# Design review of a nanobody against lysozyme

Target, a lysozyme from Enterobacteriaceae: MPLRSTHFTPACVAFIQQWQGLSLEKYQDKNGVWVIGYGHEITADETFDTPITAMQAESLLLADLKRCEALIHEKRPQLKDRFQQEALIAWIFSVGITRFSTTEIWPGAISQPEMF

Starting nanobody: EVQLVESGGGLVQPGGSLRLSCAASGRTSNINFMAWYRQAPGKGRELVAGIFSNGIKLYADSVKGRFTISRDNAKNTLYLQMNSLRPEDTAVYYCVAIQSVPVSGYVSHNEHDEYWGQGTLVTVSS

Computed backbone of the complex, before any changes:
């Protein structure tokens, strides 16, 4: 079975890592959202009472990237261009995955979003 | 704080072209994403095109091949070249910027601030 960590281009991963920054301890951002790692938004069923390792942060990022990819495949099944998919993933991280998931604002979609 | 001012909107015939500009001023360092959104009367906002600081571009399917986004980092100015305009492109076009701001203290984390311009009207009318 191939290495799953090579599923996304290294350039996309590095850009997101650099953009998000790294925190090995949970912290609450200006919107009240608890985050850890490379911008991983902590869910109600997760606990991070002690610092994580860099490897754990990378694993959380990979899981978040896969979740974004699944949303894109579900909501935009005709989008086949891998670079566009990765651009959308980077965009989802720029707005926040939780905010994105609750508003479902998609490129080219007509919707009634919250303030972006 | 970042301020965004759009210009270049106007009335144009179908098949025509317009070039929108958005000048960014204020504390403009670390603007990692800029984009054009549009809102037609009675409709929600939609992303038209975006450009990341590393040059990656994103286009809505409805404008791909007709619109070109570009950014002049030296002037802190975002452009949208709109060709082959159609009546359904009629909308108020908004410039958006997302800025990464380092959080001071013992964690190395970036927060994201978003800024919106006031909009420029594009009317495509036969």
């Amino acid at each position: 079975m191939p290495l799953r960590s090579t599923h996304f281009t290294p350039a996309c991963v590095a850009f997101i890592q650099q953009w998000q920054g790294l925190s090995l301890e949970k912290y609450q951002d200006k919107n009240g959202v608890w985050v850890i790692g490379y911008g991983h938004e902590i869910t109600a069923d997760e606990t991070f009472d002690t610092p994580i390792t860099a490897m754990q942060a990378e694993s959380l990022l990979l899981a978040d990237l896969k979740r974004c990819e699944a949303l894109i495949h579900e909501k935009r099944p005709q989008l086949k261009d891998r670079f566009q998919q990765e651009a959308l993933i980077a965009w989802i991280f720029s707005v926040g995955i939780t905010r994105f998931s609750t508003t479902e604002i998609w490129p080219g979609a007509i919707s009634q979003p919250e303030m972006f | 704080e970042v301020q965004l001012v759009e210009s270049g909107g106007g009335l144009v015939q179908p098949g025509g072209s317009l070039r929108l500009s958005c000048a960014a001023s204020g504390r403009t360092s670390n603007i990692n994403f800029m984009a054009w959104y549009r809102q037609a009367p009675g409709k929600g906002r939609e992303l038209v095109a975006g450009i990341f600081s590393n040059g990656i571009k994103l286009y809505a399917d409805s404008v791909k091949g007709r619109f070109t986004i570009s950014r002049d980092n030296a002037k802190n100015t975002l452009y949208l070249q709109m060709n082959s305009l159609r009546p359904e492109d009629t909308a108020v076009y908004y410039c958006v910027a997302i800025q990464s701001v380092p959080v001071s203290g013992y964690v190395s984390h970036n927060e994201h601030d978003e800024y919106w311009g006031q909009g420029t009207l594009v009317t495509v009318s036969s």

The site centres on a helical patch where the target presents F15, W19 and W91, covered by the nanobody's CDR1, CDR2 and nearby framework. CDR3 runs from target W19 to Y27, D29 and K30, and forms a salt bridge with target R99.

Numbering is sequential along each chain and follows no antibody scheme. All substitutions are in the binder, and each mutant is compared with the template, the best design up to that point. Every structure and binding effect described here is computed, not measured.

## CDR2 and CDR3 across the aromatic patch

The first mutant combines F52I and E111Q. F52 rests against target F15, W19, A90 and W91, while E111 lies along target D29 and K30 and hydrogen bonds to the K30 backbone. The double change is predicted to hurt binding. The mutant cannot be placed reliably on the target. Isoleucine may cover the patch less well than a flat ring, but its effect cannot be separated from that of E111Q.

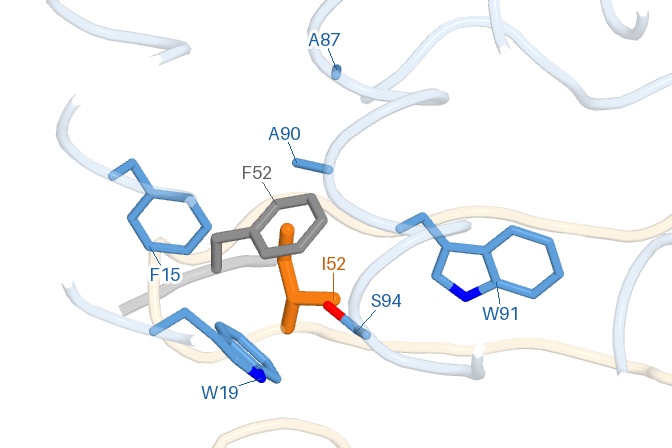
F52I, with the old side chain gray, the new one orange, and target residues including F15, W19 and W91 blue. Here and below, any dashes link polar atoms that lie close in one sampled model; a bond that most other predictions lack is treated as absent in the text.

I98P and H109F both alter CDR3, where I98 touches target W19 and H109 touches target Y27. With these installed, the nanobody is expected to be a far inferior binder. No dependable pose emerges. Proline removes a backbone NH and could distort the base of the loop, though either substitution may be responsible.

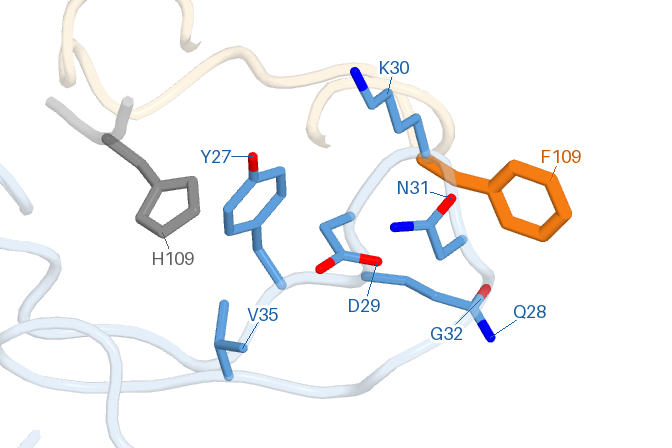
H109F laid onto the template's pose, near target Y27, D29 and K30.

F52Y adds a hydroxyl to the ring on the aromatic patch, and V107L lengthens a side chain that meets target Y27. Relative to the template, the pair is likely detrimental to binding. The new contacts are uncertain, and crowding at either position is only a possibility.

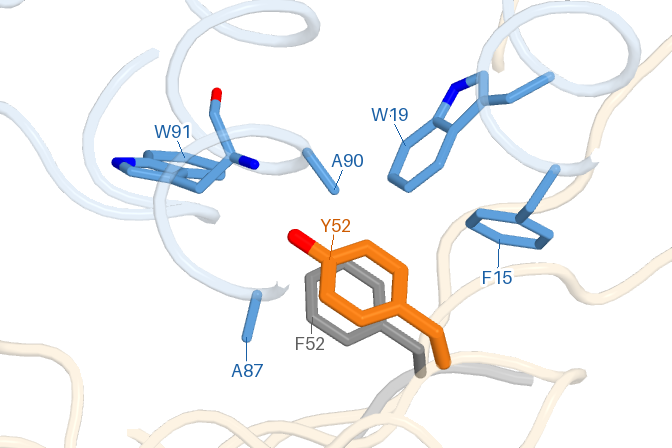
F52Y among target F15, W19, A90 and W91.

N54D puts a carboxylate in place of an amide that leans on target F15. The predicted affinity declines from that of the template. The model settles on no clear arrangement, but a negative charge is plausibly costly beside a nonpolar ring.

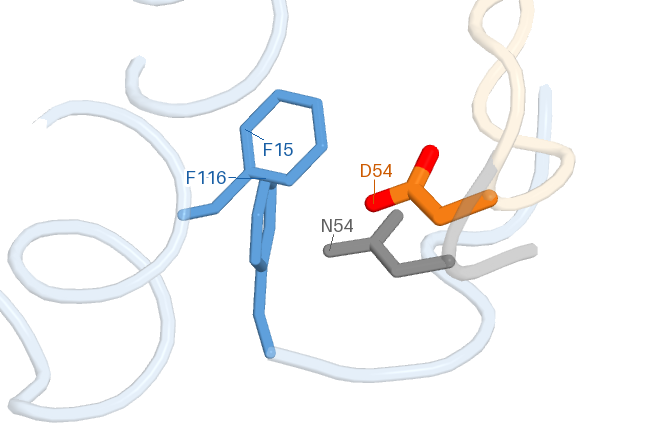
N54D beside target F15 and F116.

The next mutant carries S100M and V103F. S100 hydrogen bonds to target W19, whereas V103 has no consistent partner. In the model, the pair appears highly detrimental to binding. The complex is too uncertain to interpret, although methionine lacks serine's hydroxyl and may need more room than W19 allows.

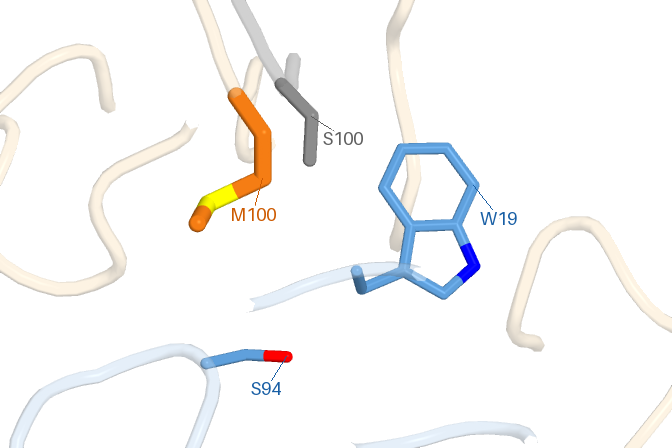
S100M next to target W19 and S94.

## CDR1 and CDR2 around the target's tryptophans

N32P changes a CDR1 residue lying against target W19, and H109R changes a CDR3 contact with target Y27. There is reason to expect that together they make binding neither stronger nor weaker. P32 and R109 keep the same partners, which suggests that both positions allow some variety. Neither substitution is carried into the next mutant.

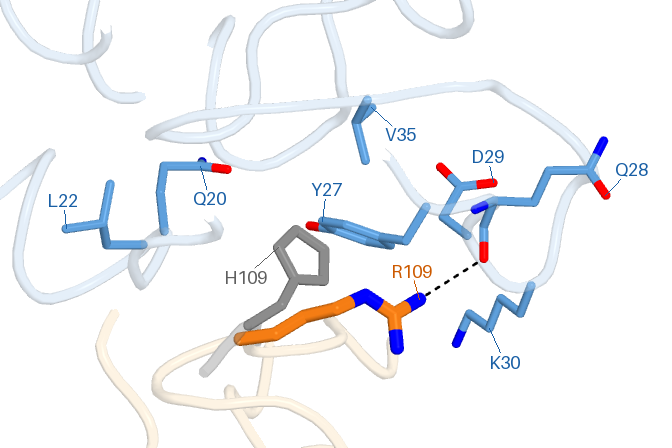
H109R near target Q20, Y27 and D29.

F52W, on its own, enlarges the ring that sits among target F15, W19, A90 and W91. This change is computed to hurt binding, and it leaves the pose unresolved. The indole is probably too bulky for a space that accommodates phenylalanine.

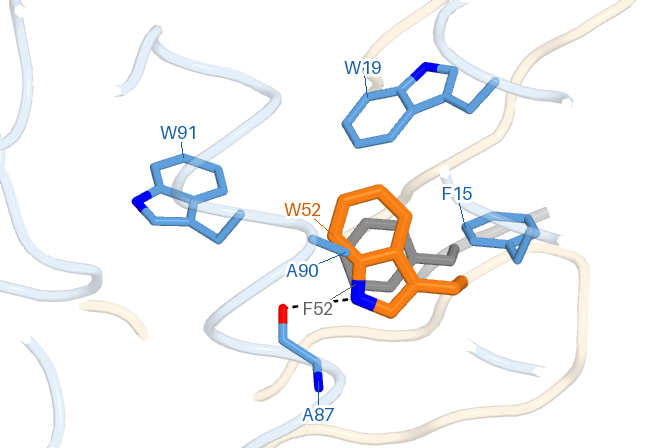
F52W among target F15, W19, A90 and W91.

F33I comes with K57T. F33 touches target W19 and W91, while K57 only grazes target Q84 and A87. With both installed, the nanobody is predicted to be a superior binder, and this mutant becomes the template. The pose shifts: I33 meets target W91 and S94, and T57 has no lasting contact. Binder A35 and Y37 gain packing against W91, as does S100 against W19. A smaller, branched residue at 33 may let its neighbours settle around the tryptophans, but neither substitution is tested alone.

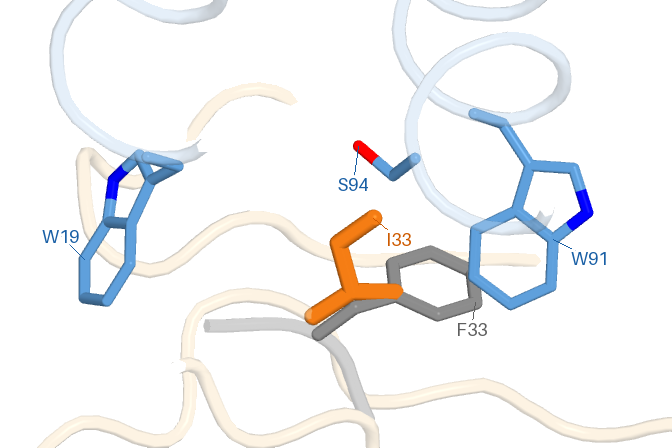
F33I with target W19, W91 and S94.

F52Y is now paired with Y59K. In this template F52 touches target F15, A90 and W91, and Y59 has no regular partner. The pair is likely to be detrimental to binding. The binder moves, and Y52 hydrogen bonds to the backbone of target A87 and W91 while giving up its packing against W91. K59 makes a backbone hydrogen bond with target S111 and a salt bridge with the target's E114. The added polar bonds may fail to repay the lost ring packing and the cost of shedding water.

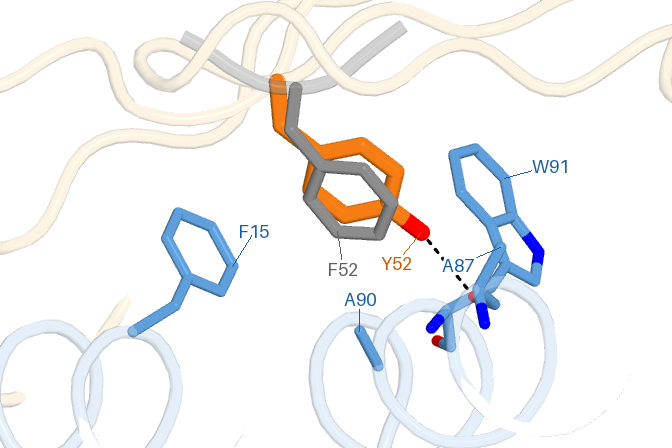
F52Y with target F15, A87, A90 and W91.

## The flanks of the patch

N110D alters a CDR3 residue that hydrogen bonds to the backbone of target W19 and rests on target Q20. Modelled affinity falls below the template's. In a shifted pose, D110 only brushes target Q18 to G21 and Y27, and binder V107 loses its contact with Y27. A likely cause is that aspartate cannot donate a hydrogen bond to a backbone carbonyl as asparagine can.

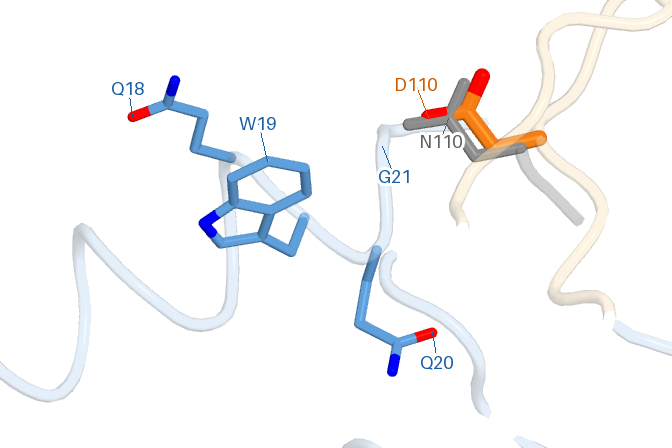
N110D beside target Q18, W19, Q20 and G21.

T57A trims a CDR2 residue with no persistent target contact. By prediction it appears beneficial to binding, and it joins the template. A57 makes only glancing contact with target I110, and binder Y37 loses its packing against target W91. These contacts do not explain the gain.

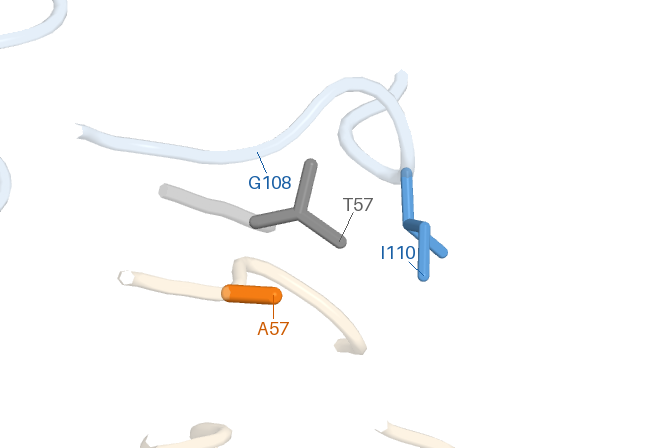
T57A near target G108 and I110.

N32P is next combined with D113Y. N32 still lies against target W19, and D113 forms a salt bridge with target K30. There is reason to expect stronger binding from this pair, and both enter the template. P32 keeps the W19 contact, while Y113 lies against K30. Binder E111 gains packing against target D29 and a hydrogen bond to the K30 backbone, although H112 loses one to the W19 backbone. Tyrosine may suit the lysine's aliphatic stem, and proline may stiffen CDR1. The earlier neutral mutant containing N32P hints at a role for Y113, but does not isolate it.

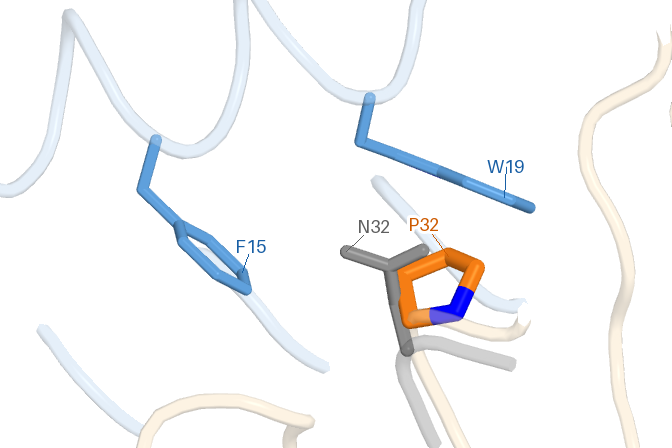
N32P beside target F15 and W19.

## The CDR3 contact stretch and small residues near the tryptophans

E111W and H112F put larger aromatic residues side by side. E111 touches target D29 and K30, H112 touches target Q20, and both hydrogen bond with K30. The change is predicted to hurt binding severely. W111 still lies along D29 and K30, and F112 meets target W19 and Q20, but both hydrogen bonds are gone. Binder V107 also moves from target E25 to S23, with Y106 taking its place. The loop may depend on polar anchoring that extra nonpolar surface cannot replace.

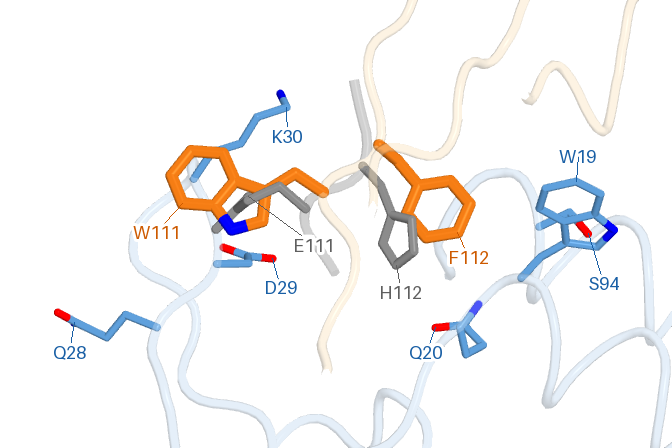
E111W and H112F with target W19, Q20, D29 and K30.

V107L, this time alone, extends a side chain that touches target E25 and Y27. With it installed, the nanobody is expected to be an inferior binder. L107 keeps only Y27, and binder E111 loses its hold on target D29 and K30. Binder Y106 picks up E25, and N110 gains hydrogen bonds to the backbone of target Q18 and Q20. The longer side chain seems to displace CDR3 at a cost several residues away.

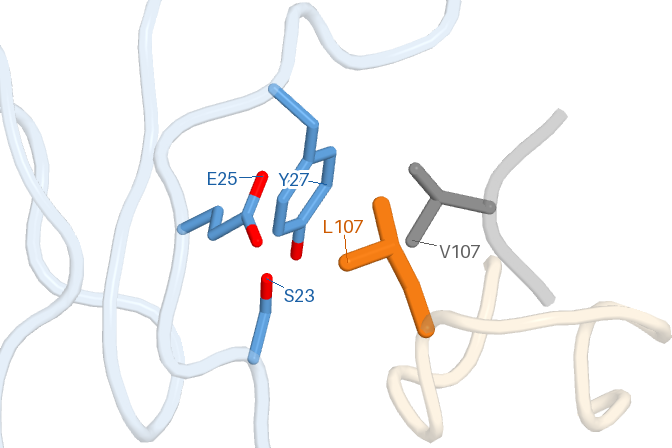
V107L near target S23, E25 and Y27, with the old binder laid onto the new pose.

G50I and S100I enlarge two small residues. G50 scarcely reaches target W91, while S100 sits against target W19 and hydrogen bonds to its backbone. Relative to the template, the pair is predicted to be detrimental to binding. Each isoleucine contacts its tryptophan, but the hydrogen bond disappears and the pose shifts. Binder L47 and F52 lose W91, and I56 loses target F116, although Y37, F52 and L58 each find a new contact. Added bulk at either position may push established partners apart.

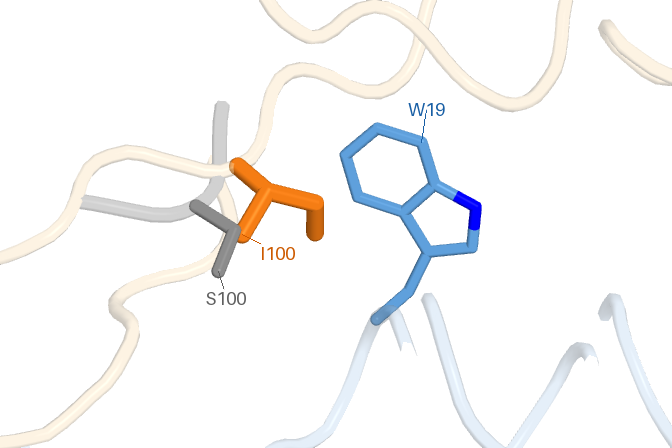
S100I against target W19.

## The interface as a whole

The best design carries N32P, F33I, K57A (by way of threonine) and D113Y. It is predicted to bind far better than the starting nanobody, and its interface is modelled with confidence.

Final nanobody: EVQLVESGGGLVQPGGSLRLSCAASGRTSNIPIMAWYRQAPGKGRELVAGIFSNGIALYADSVKGRFTISRDNAKNTLYLQMNSLRPEDTAVYYCVAIQSVPVSGYVSHNEHYEYWGQGTLVTVSS

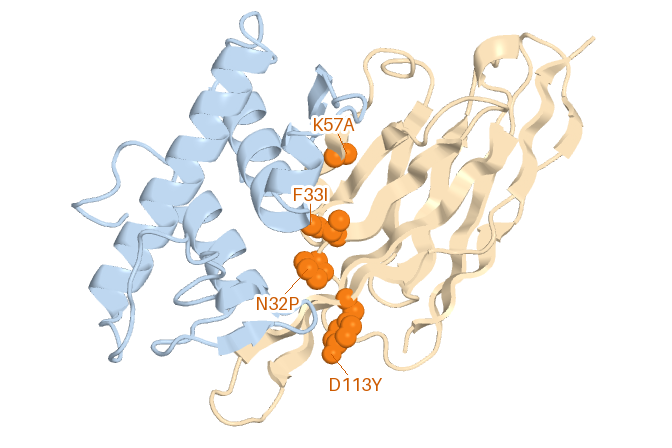
The final complex, with the target pale blue, the binder pale orange, and side chains that differ from the start as orange spheres.

The predictions favor closely fitted nonpolar side chains around target W91, supplied by binder I33, A35, L47, F52 and L58. Phenylalanine is preferred at 52, where tryptophan fares worse alone, and isoleucine and tyrosine fare worse in combinations. Beside target F15, neutral N54 is preferred to aspartate. Alanine does better than threonine at 57, in a stretch where binder I56, L58, Y59 and K64 meet the target's C-terminal segment.

Against target W19, the favored design has P32 and a small, hydrogen-bonding S100. Further along CDR3, it keeps compact V107 on target E25 and Y27, and an amide at 110 beside target Q20. Binder E111 and H112 hydrogen bond with target K30, Y113 lies against that lysine, and binder E114 pairs with target R99.

The predictions argue against aspartate at 54 or 110 and leucine at 107. On the less specific evidence of paired substitutions, they also discourage proline at 98, added bulk at 50 and 100, and large nonpolar rings at 111 and 112.